Researcher: The target is a HIT family protein from Actinomycetes.

Target sequence: MGSVFSAIINGDLPGRFVWEDEDVVAFLTIAPITQGHTLIVPRKEVDHWQEVDGELWTKVMDVARIVGQAVRPAFDAPRAGLLIAGLEVPHLHVHVFPAYDLGDFNISNANPDPSQESQDDAMTKLRGALRDLGYANNVPD

Starting minibinder sequence: MRLTAEELAEKYGLKIYPEEFLNRYILAFKDPDSGTFALVYDPSTGKITVWAPDIKYDDLSDESKELVRKVFEDAGHDPEDVKRLFD

Co-folded model of the target and the binder:
């Protein structure tokens, strides 16, 4: 059985996508640290980030950079945070999120139960910001 | 007595996935009328949240409504409250 992220990518589980391309997707986490917390995930199920093919790694990190450009204006945030943990899901995922203070880099502070309204709002804002940056062709409707 | 995530998945034929950061589990199934949705279950507290951004409880088939109600009951909840949690 594939990972939970493969299930989201395949449509076997729901997801709030903000980016899709041939190799990489981005969708909101269900347990955000801050509103707009996004996961950048390769479609290929690869476990350890340091073992990923270099070309794929570059594509993943380029999408992470682009999403980072969107999160700041979308949420009026002073910073975009970036981290990789990977301890519980063996499928590479890069966390990108609006960062307001150092406590936002503590994954244990994630909100386990965000409202659907706040997640829909975050998705709308991120999709809008990504389109404004010129990436409309990669943003789902 | 509240069932574990594995017991719920086995009893009701649900797909089960660990949730990354909070030691919770995603329990999912396919509704023939509206598609796939999921419940996020915390076995330490019994709390369930619904992960179905495009699916309302009323959109589920009758069979799936009964399934969700039974899962809520076996997780220690009043099955009459299930509709509220889809909002």
């Amino acid at each position: 059985m594939g990972s939970v992220f493969s299930a989201i990518i395949n449509g076997d589980l729901p997801g709030r996508f903000v980016w899709e391309d041939e190799d990489v997707v981005a969708f909101l986490t269900i347990a955000p640290i801050t509103q707009g917390h996004t996961l950048i995930v390769p479609r290929k199920e690869v476990d350890h980030w340091q073992e990923v093919d270099g070309e794929l790694w570059t594509k993943v990190m380029d999408v992470a950079r682009i999403v980072g450009q969107a999160v700041r204006p979308a949420f009026d945030a002073p910073r975009a945070g970036l981290l990789i943990a990977g301890l519980e899901v063996p499928h590479l995922h890069v966390h990108v999120f609006p960062a307001y203070d150092l406590g936002d880099f503590n994954i244990s502070n994630a909100n386990p139960d965000p409202s659907q309204e706040s997640q829909d709002d975050a998705m709308t804002k991120l999709r809008g910001a990504l389109r404004d940056l010129g990436y409309a062709n990669n943003v789902p409707d | 007595m509240r069932l574990t995530a594995e017991e719920l998945a086995e009893k009701y034929g649900l797909k089960i996935y660990p949730e990354e950061f909070l030691n919770r589990y995603i329990l999912a199934f396919k509704d023939p009328d509206s598609g796939t949705f999921a419940l996020v279950y915390d076995p330490s507290t019994g709390k369930i949240t619904v992960w179905a951004p495009d699916i309302k409880y009323d959109d589920l088939s009758d069979e799936s409504k009964e399934l969700v109600r039974k899962v809520f009951e076996d997780a220690g909840h009043d099955p009459e409250d299930v509709k509220r949690l889809f909002d």

Modeller: All structures here are computed, and every effect on binding is a prediction that no experiment has tested.

Researcher: The first design is A38T. Binder A38, on strand 3, only grazes target L13. What happens?

Modeller: Predicted affinity is about the same, so the starting sequence remains the parent, the best design so far. T38 rests against target P14, while binder E19 gains target I30 and binder T36 loses target D12. These changes may offset one another.

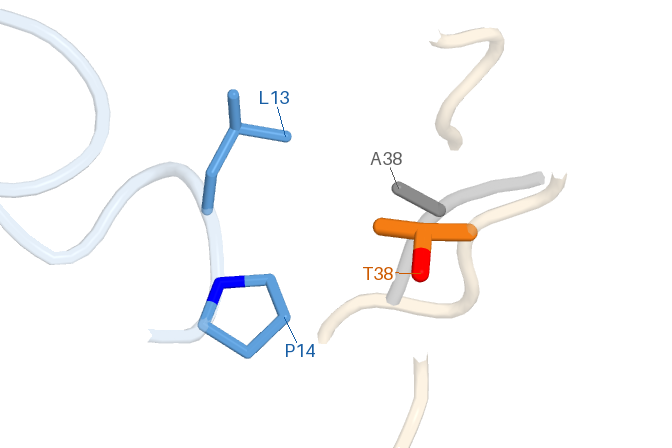
A38T, with the old side chain in gray, the new one in orange, and target L13 and P14 in blue. Only one of the repeated predictions is pictured each time, with dashes for its possible hydrogen bonds; the text counts only contacts that most of the models share.

Researcher: What about E20D? This binder loop glutamate lies against target V89 and H93 and hydrogen-bonds to H93 and H95.

Modeller: The modelled interface holds level, and the parent stays. Aspartate keeps V89 and the bond to H93 but loses the bond to H95, while binder F21 picks up target H37. The H95 bond appears dispensable here.

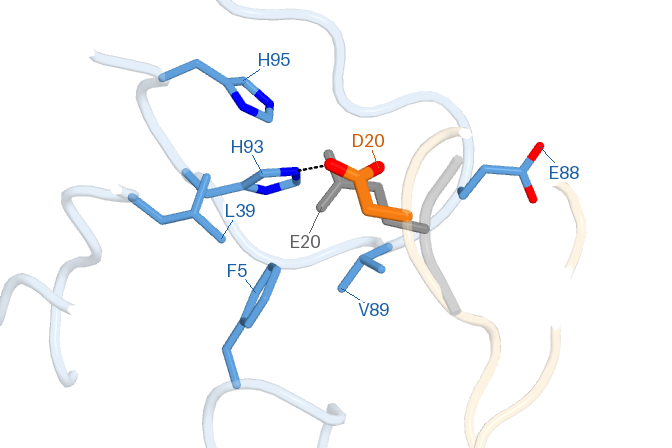
E20D beside target V89, H93 and H95.

Researcher: In the same loop, F21 contacts target H95 and I107, and its backbone hydrogen-bonds to E88. How does F21I fare?

Modeller: Predicted affinity is much higher, and this design becomes the parent. I21 keeps H95 and I107 without the bond to E88. Binder E19 now meets target I30, and binder A28 meets target L13. The smaller, branched side chain may let the neighboring strands settle better against the target.

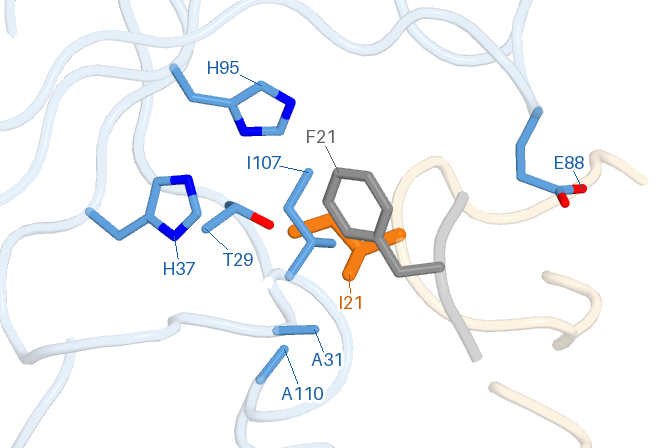
F21I among target residues including E88, H95 and I107.

Researcher: Binder W51, on strand 4, spans target I8, L13, P14 and I30. What does W51L do?

Modeller: The modelled interface deteriorates, so W51 stays. Leucine reaches only I30, and despite gains at binder E20 and L22, contacts with target I107 and P112 are lost too. Leucine is probably too small to cover the nonpolar patch that the indole ring spans.

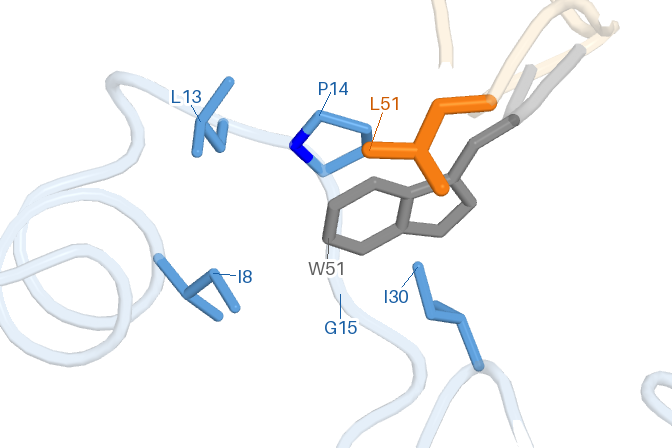
W51L with target I8, L13, P14, G15 and I30.

Researcher: And A52T? The binder's alanine sits in the loop after strand 4 and brushes target Q116.

Modeller: Predicted affinity is far lower, and the substitution is dropped. T52 contacts target P14. Although binder T36 and P53 gain contacts, A28 and T36 come off target L13, and T49 comes off target D113. A branched side chain here may disturb how the sheet sits.

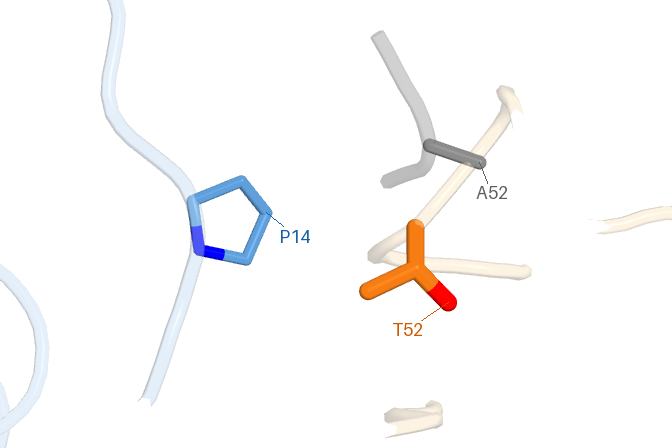
A52T next to target P14.

Researcher: L85, on binder helix 3, has no lasting contact with the target. What comes of L85K?

Modeller: The modelled interface improves, making F21I/L85K the parent. K85 only skims target D113 and Q116. Elsewhere, binder T49 gains a hydrogen bond to D113, V50 meets Q116 and A38 meets target P14, while contacts with target V4 and I107 go, as does that of binder A28 with L13. A positive charge near the acidic D113 may help strand 4 settle, though the benefit looks largely indirect.

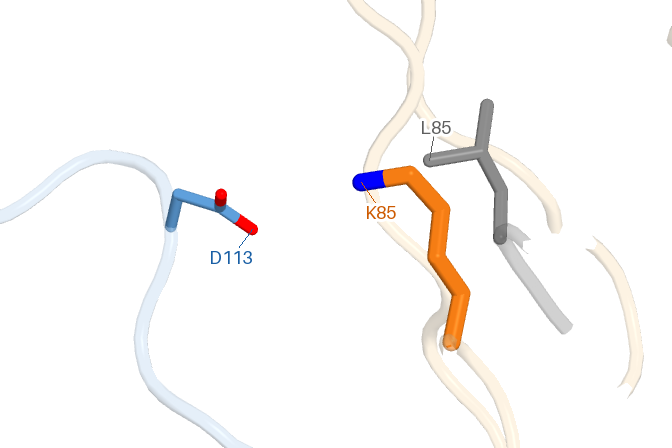
L85K with target D113.

Researcher: In this parent, binder W51 still covers target I8, L13, P14 and I30. How does W51L do here?

Modeller: Predicted affinity is lower, and the parent is kept. L51 again holds only I30. Binder P53 also loses target G15, and the backbone of D54 loses its hydrogen bond to target D120. The same result in both backgrounds suggests that the ring's breadth matters.

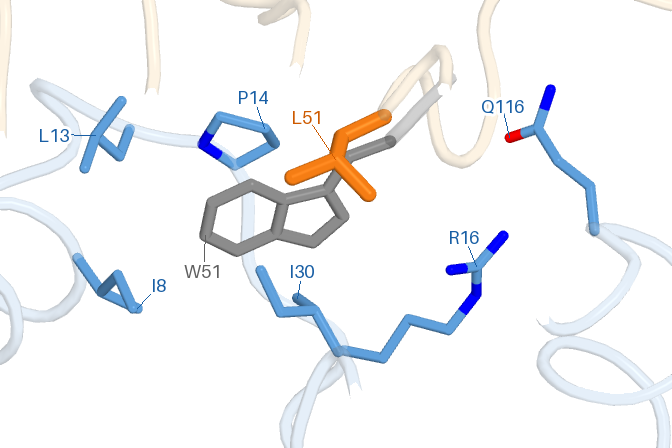
W51L with target I8, L13, P14, R16, I30 and Q116.

Researcher: Binder E19, on strand 1, leans on target I30. What is the effect of E19D?

Modeller: There is little change in predicted affinity, so E19 remains. The shorter aspartate makes no persistent target contact, which suggests that touching I30 from this position contributes little.

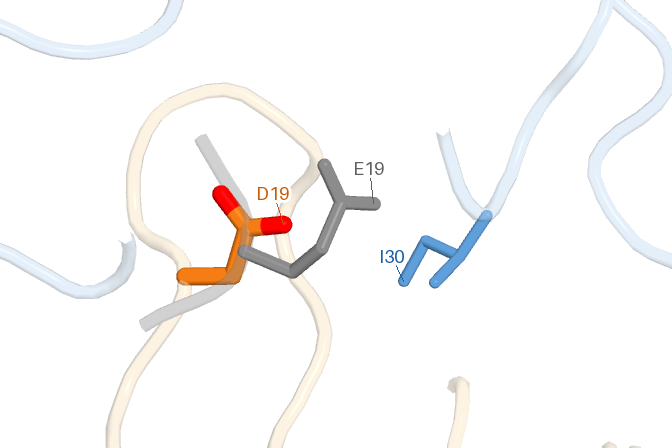
E19D and target I30.

Researcher: On binder strand 3, T36 touches target L13 and P14 and hydrogen-bonds to the backbone of G11. What about T36P?

Modeller: The modelled interface is about as good as before, and the parent stands. Proline gives up the bond but contacts target D12, L13 and P14. Binder Y17 and E20 gain contacts near the target's N-terminus, while A38, T49 and V50 lose those that came with L85K. It looks like an even trade.

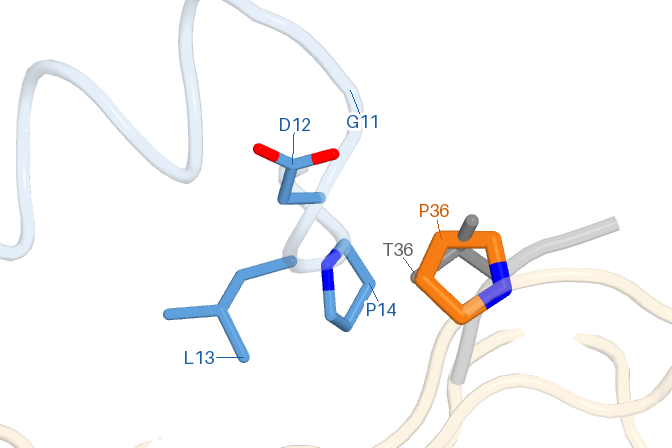
T36P alongside target G11, D12, L13 and P14.

Researcher: Binder A28, on strand 2, has only glancing contact with target D12 and L13. How does A28L turn out?

Modeller: The modelled interface deteriorates sharply, so alanine stays. L28 presses against L13 and the binder shifts position. Y17 and E20 gain contacts near the target's N-terminus, but binder T36 loses target G11, L13 and P14. The added bulk probably pushes strand 3 away from that target loop.

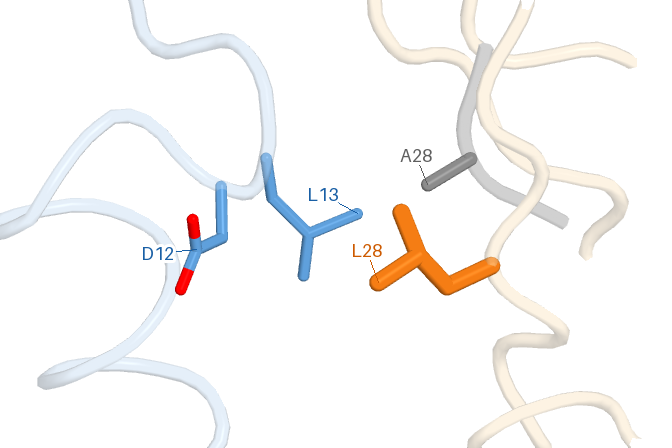
A28L beside target D12 and L13.

Researcher: What does W51S do, replacing the binder ring that lies across target I8, L13, P14 and I30?

Modeller: It gives much lower predicted affinity and is not kept. Serine scarcely reaches P14 and I30. Binder T36 and T49 lose their hydrogen bonds, although E20 gains one to target T29. A small polar side chain likely leaves the nonpolar patch even less covered than leucine does.

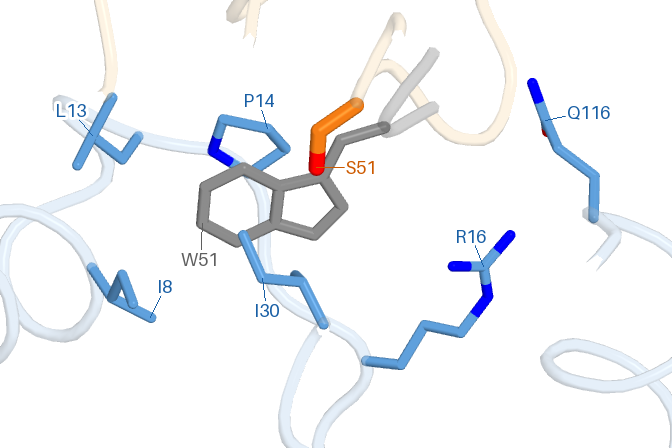
W51S with target residues including I8, L13, P14 and I30.

Researcher: Binder R24, on strand 2, rests on target P112 and hydrogen-bonds to its backbone. What follows from R24F?

Modeller: Predicted affinity is lower, so arginine is retained. Phenylalanine still contacts P112, but its side chain cannot donate a hydrogen bond. With no other contact changing, that missing bond is the likely cost.

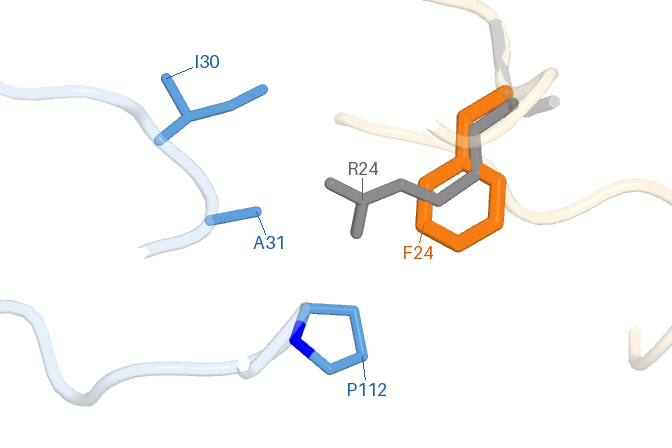
R24F with target I30, A31 and P112.

Researcher: And L3M, in a loop near the binder's N-terminus, where leucine makes no stable target contact?

Modeller: The modelled interface is essentially unchanged, and the parent stays. Methionine does not engage the target either, which probably explains the indifference.

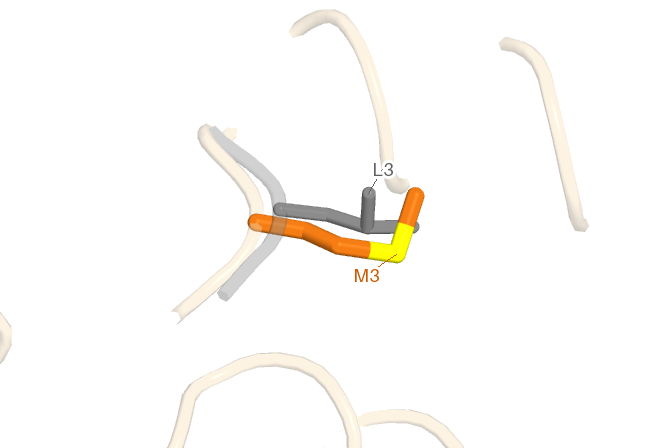
L3M, with no target residue close enough to be drawn.

Researcher: In the current parent, the backbone of binder A52 hydrogen-bonds to target Q116. What happens with A52Q?

Modeller: The modelled interface deteriorates greatly, and A52 stays. Q52 contacts target P14 instead of bonding to Q116, and binder T36 loses target G11, L13 and P14. Threonine also meets P14 and fares badly, so there may be little room for a larger side chain, branched or not.

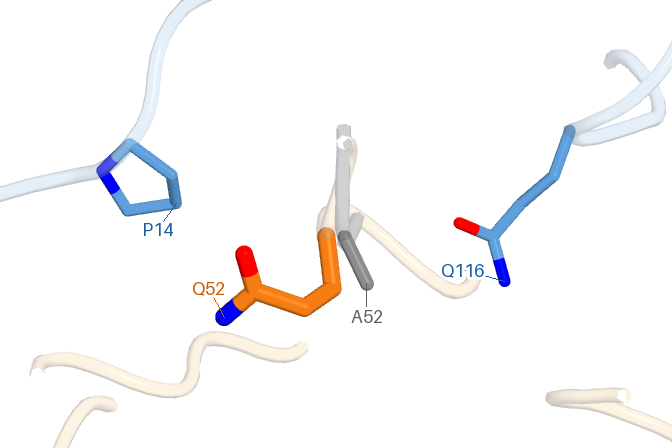
A52Q with target P14 and Q116.

Researcher: F86, on binder helix 3, just grazes target Q116. How does F86S compare?

Modeller: Predicted affinity is far lower, so the substitution is discarded. Serine grazes Q116 too, so direct contact does not explain the result. Binder T36 loses target G11 and P14, and V50 loses Q116, despite gains at Y17 and I21. The phenylalanine may support the binder's own fold.

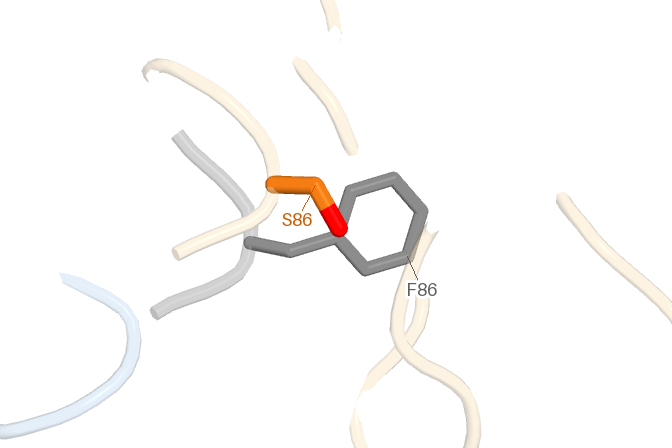
F86S, with no target residue near enough to be shown.

Researcher: What about A28V, where the binder's alanine lightly touches target D12 and L13?

Modeller: The modelled interface deteriorates, and the parent is kept. V28 contacts L13 and the binder shifts, losing the hydrogen bonds from T36 to target G11 and from T49 to target D113. The penalty is smaller than with leucine, consistent with a cost that grows with side-chain size.

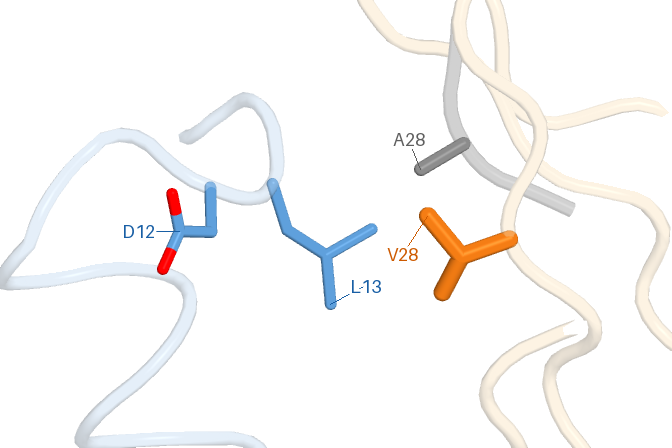
A28V next to target D12 and L13.

Researcher: Which design is best overall?

Modeller: F21I/L85K, whose predicted affinity is much higher than that of the start and whose interface is modelled with confidence.

Final sequence: MRLTAEELAEKYGLKIYPEEILNRYILAFKDPDSGTFALVYDPSTGKITVWAPDIKYDDLSDESKELVRKVFEDAGHDPEDVKRKFD

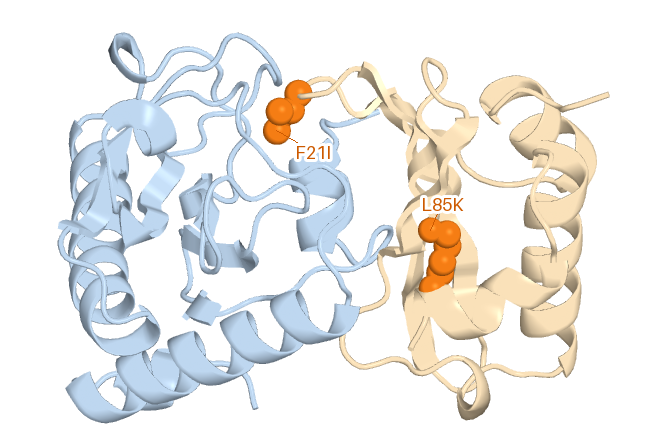
The final complex, with the target in pale blue, the binder in pale orange, and the F21I/L85K side chains as orange spheres.

Researcher: What does this target want from a binder?

Modeller: The predictions favor broad nonpolar cover of target I8, L13, P14 and I30. Binder W51 supplies it, with Y17, I26, T36, A38 and P53 around the same stretch. They also favor hydrogen bonds along a second stretch: binder R24 to the backbone of target P112, T49 to D113, the backbones of V50 and A52 to Q116, and the backbone of D54 to D120.

On the binder, isoleucine is preferred to phenylalanine at 21, where it finally rests against target E88, and lysine to leucine at 85, near target D113. The substitutions tried at 3, 19, 20, 36 and 38 make little difference. The predictions argue against shrinking W51, enlarging A28 or A52, removing the hydrogen bond donor at 24, or replacing F86 with a small polar residue, even though it hardly meets the target.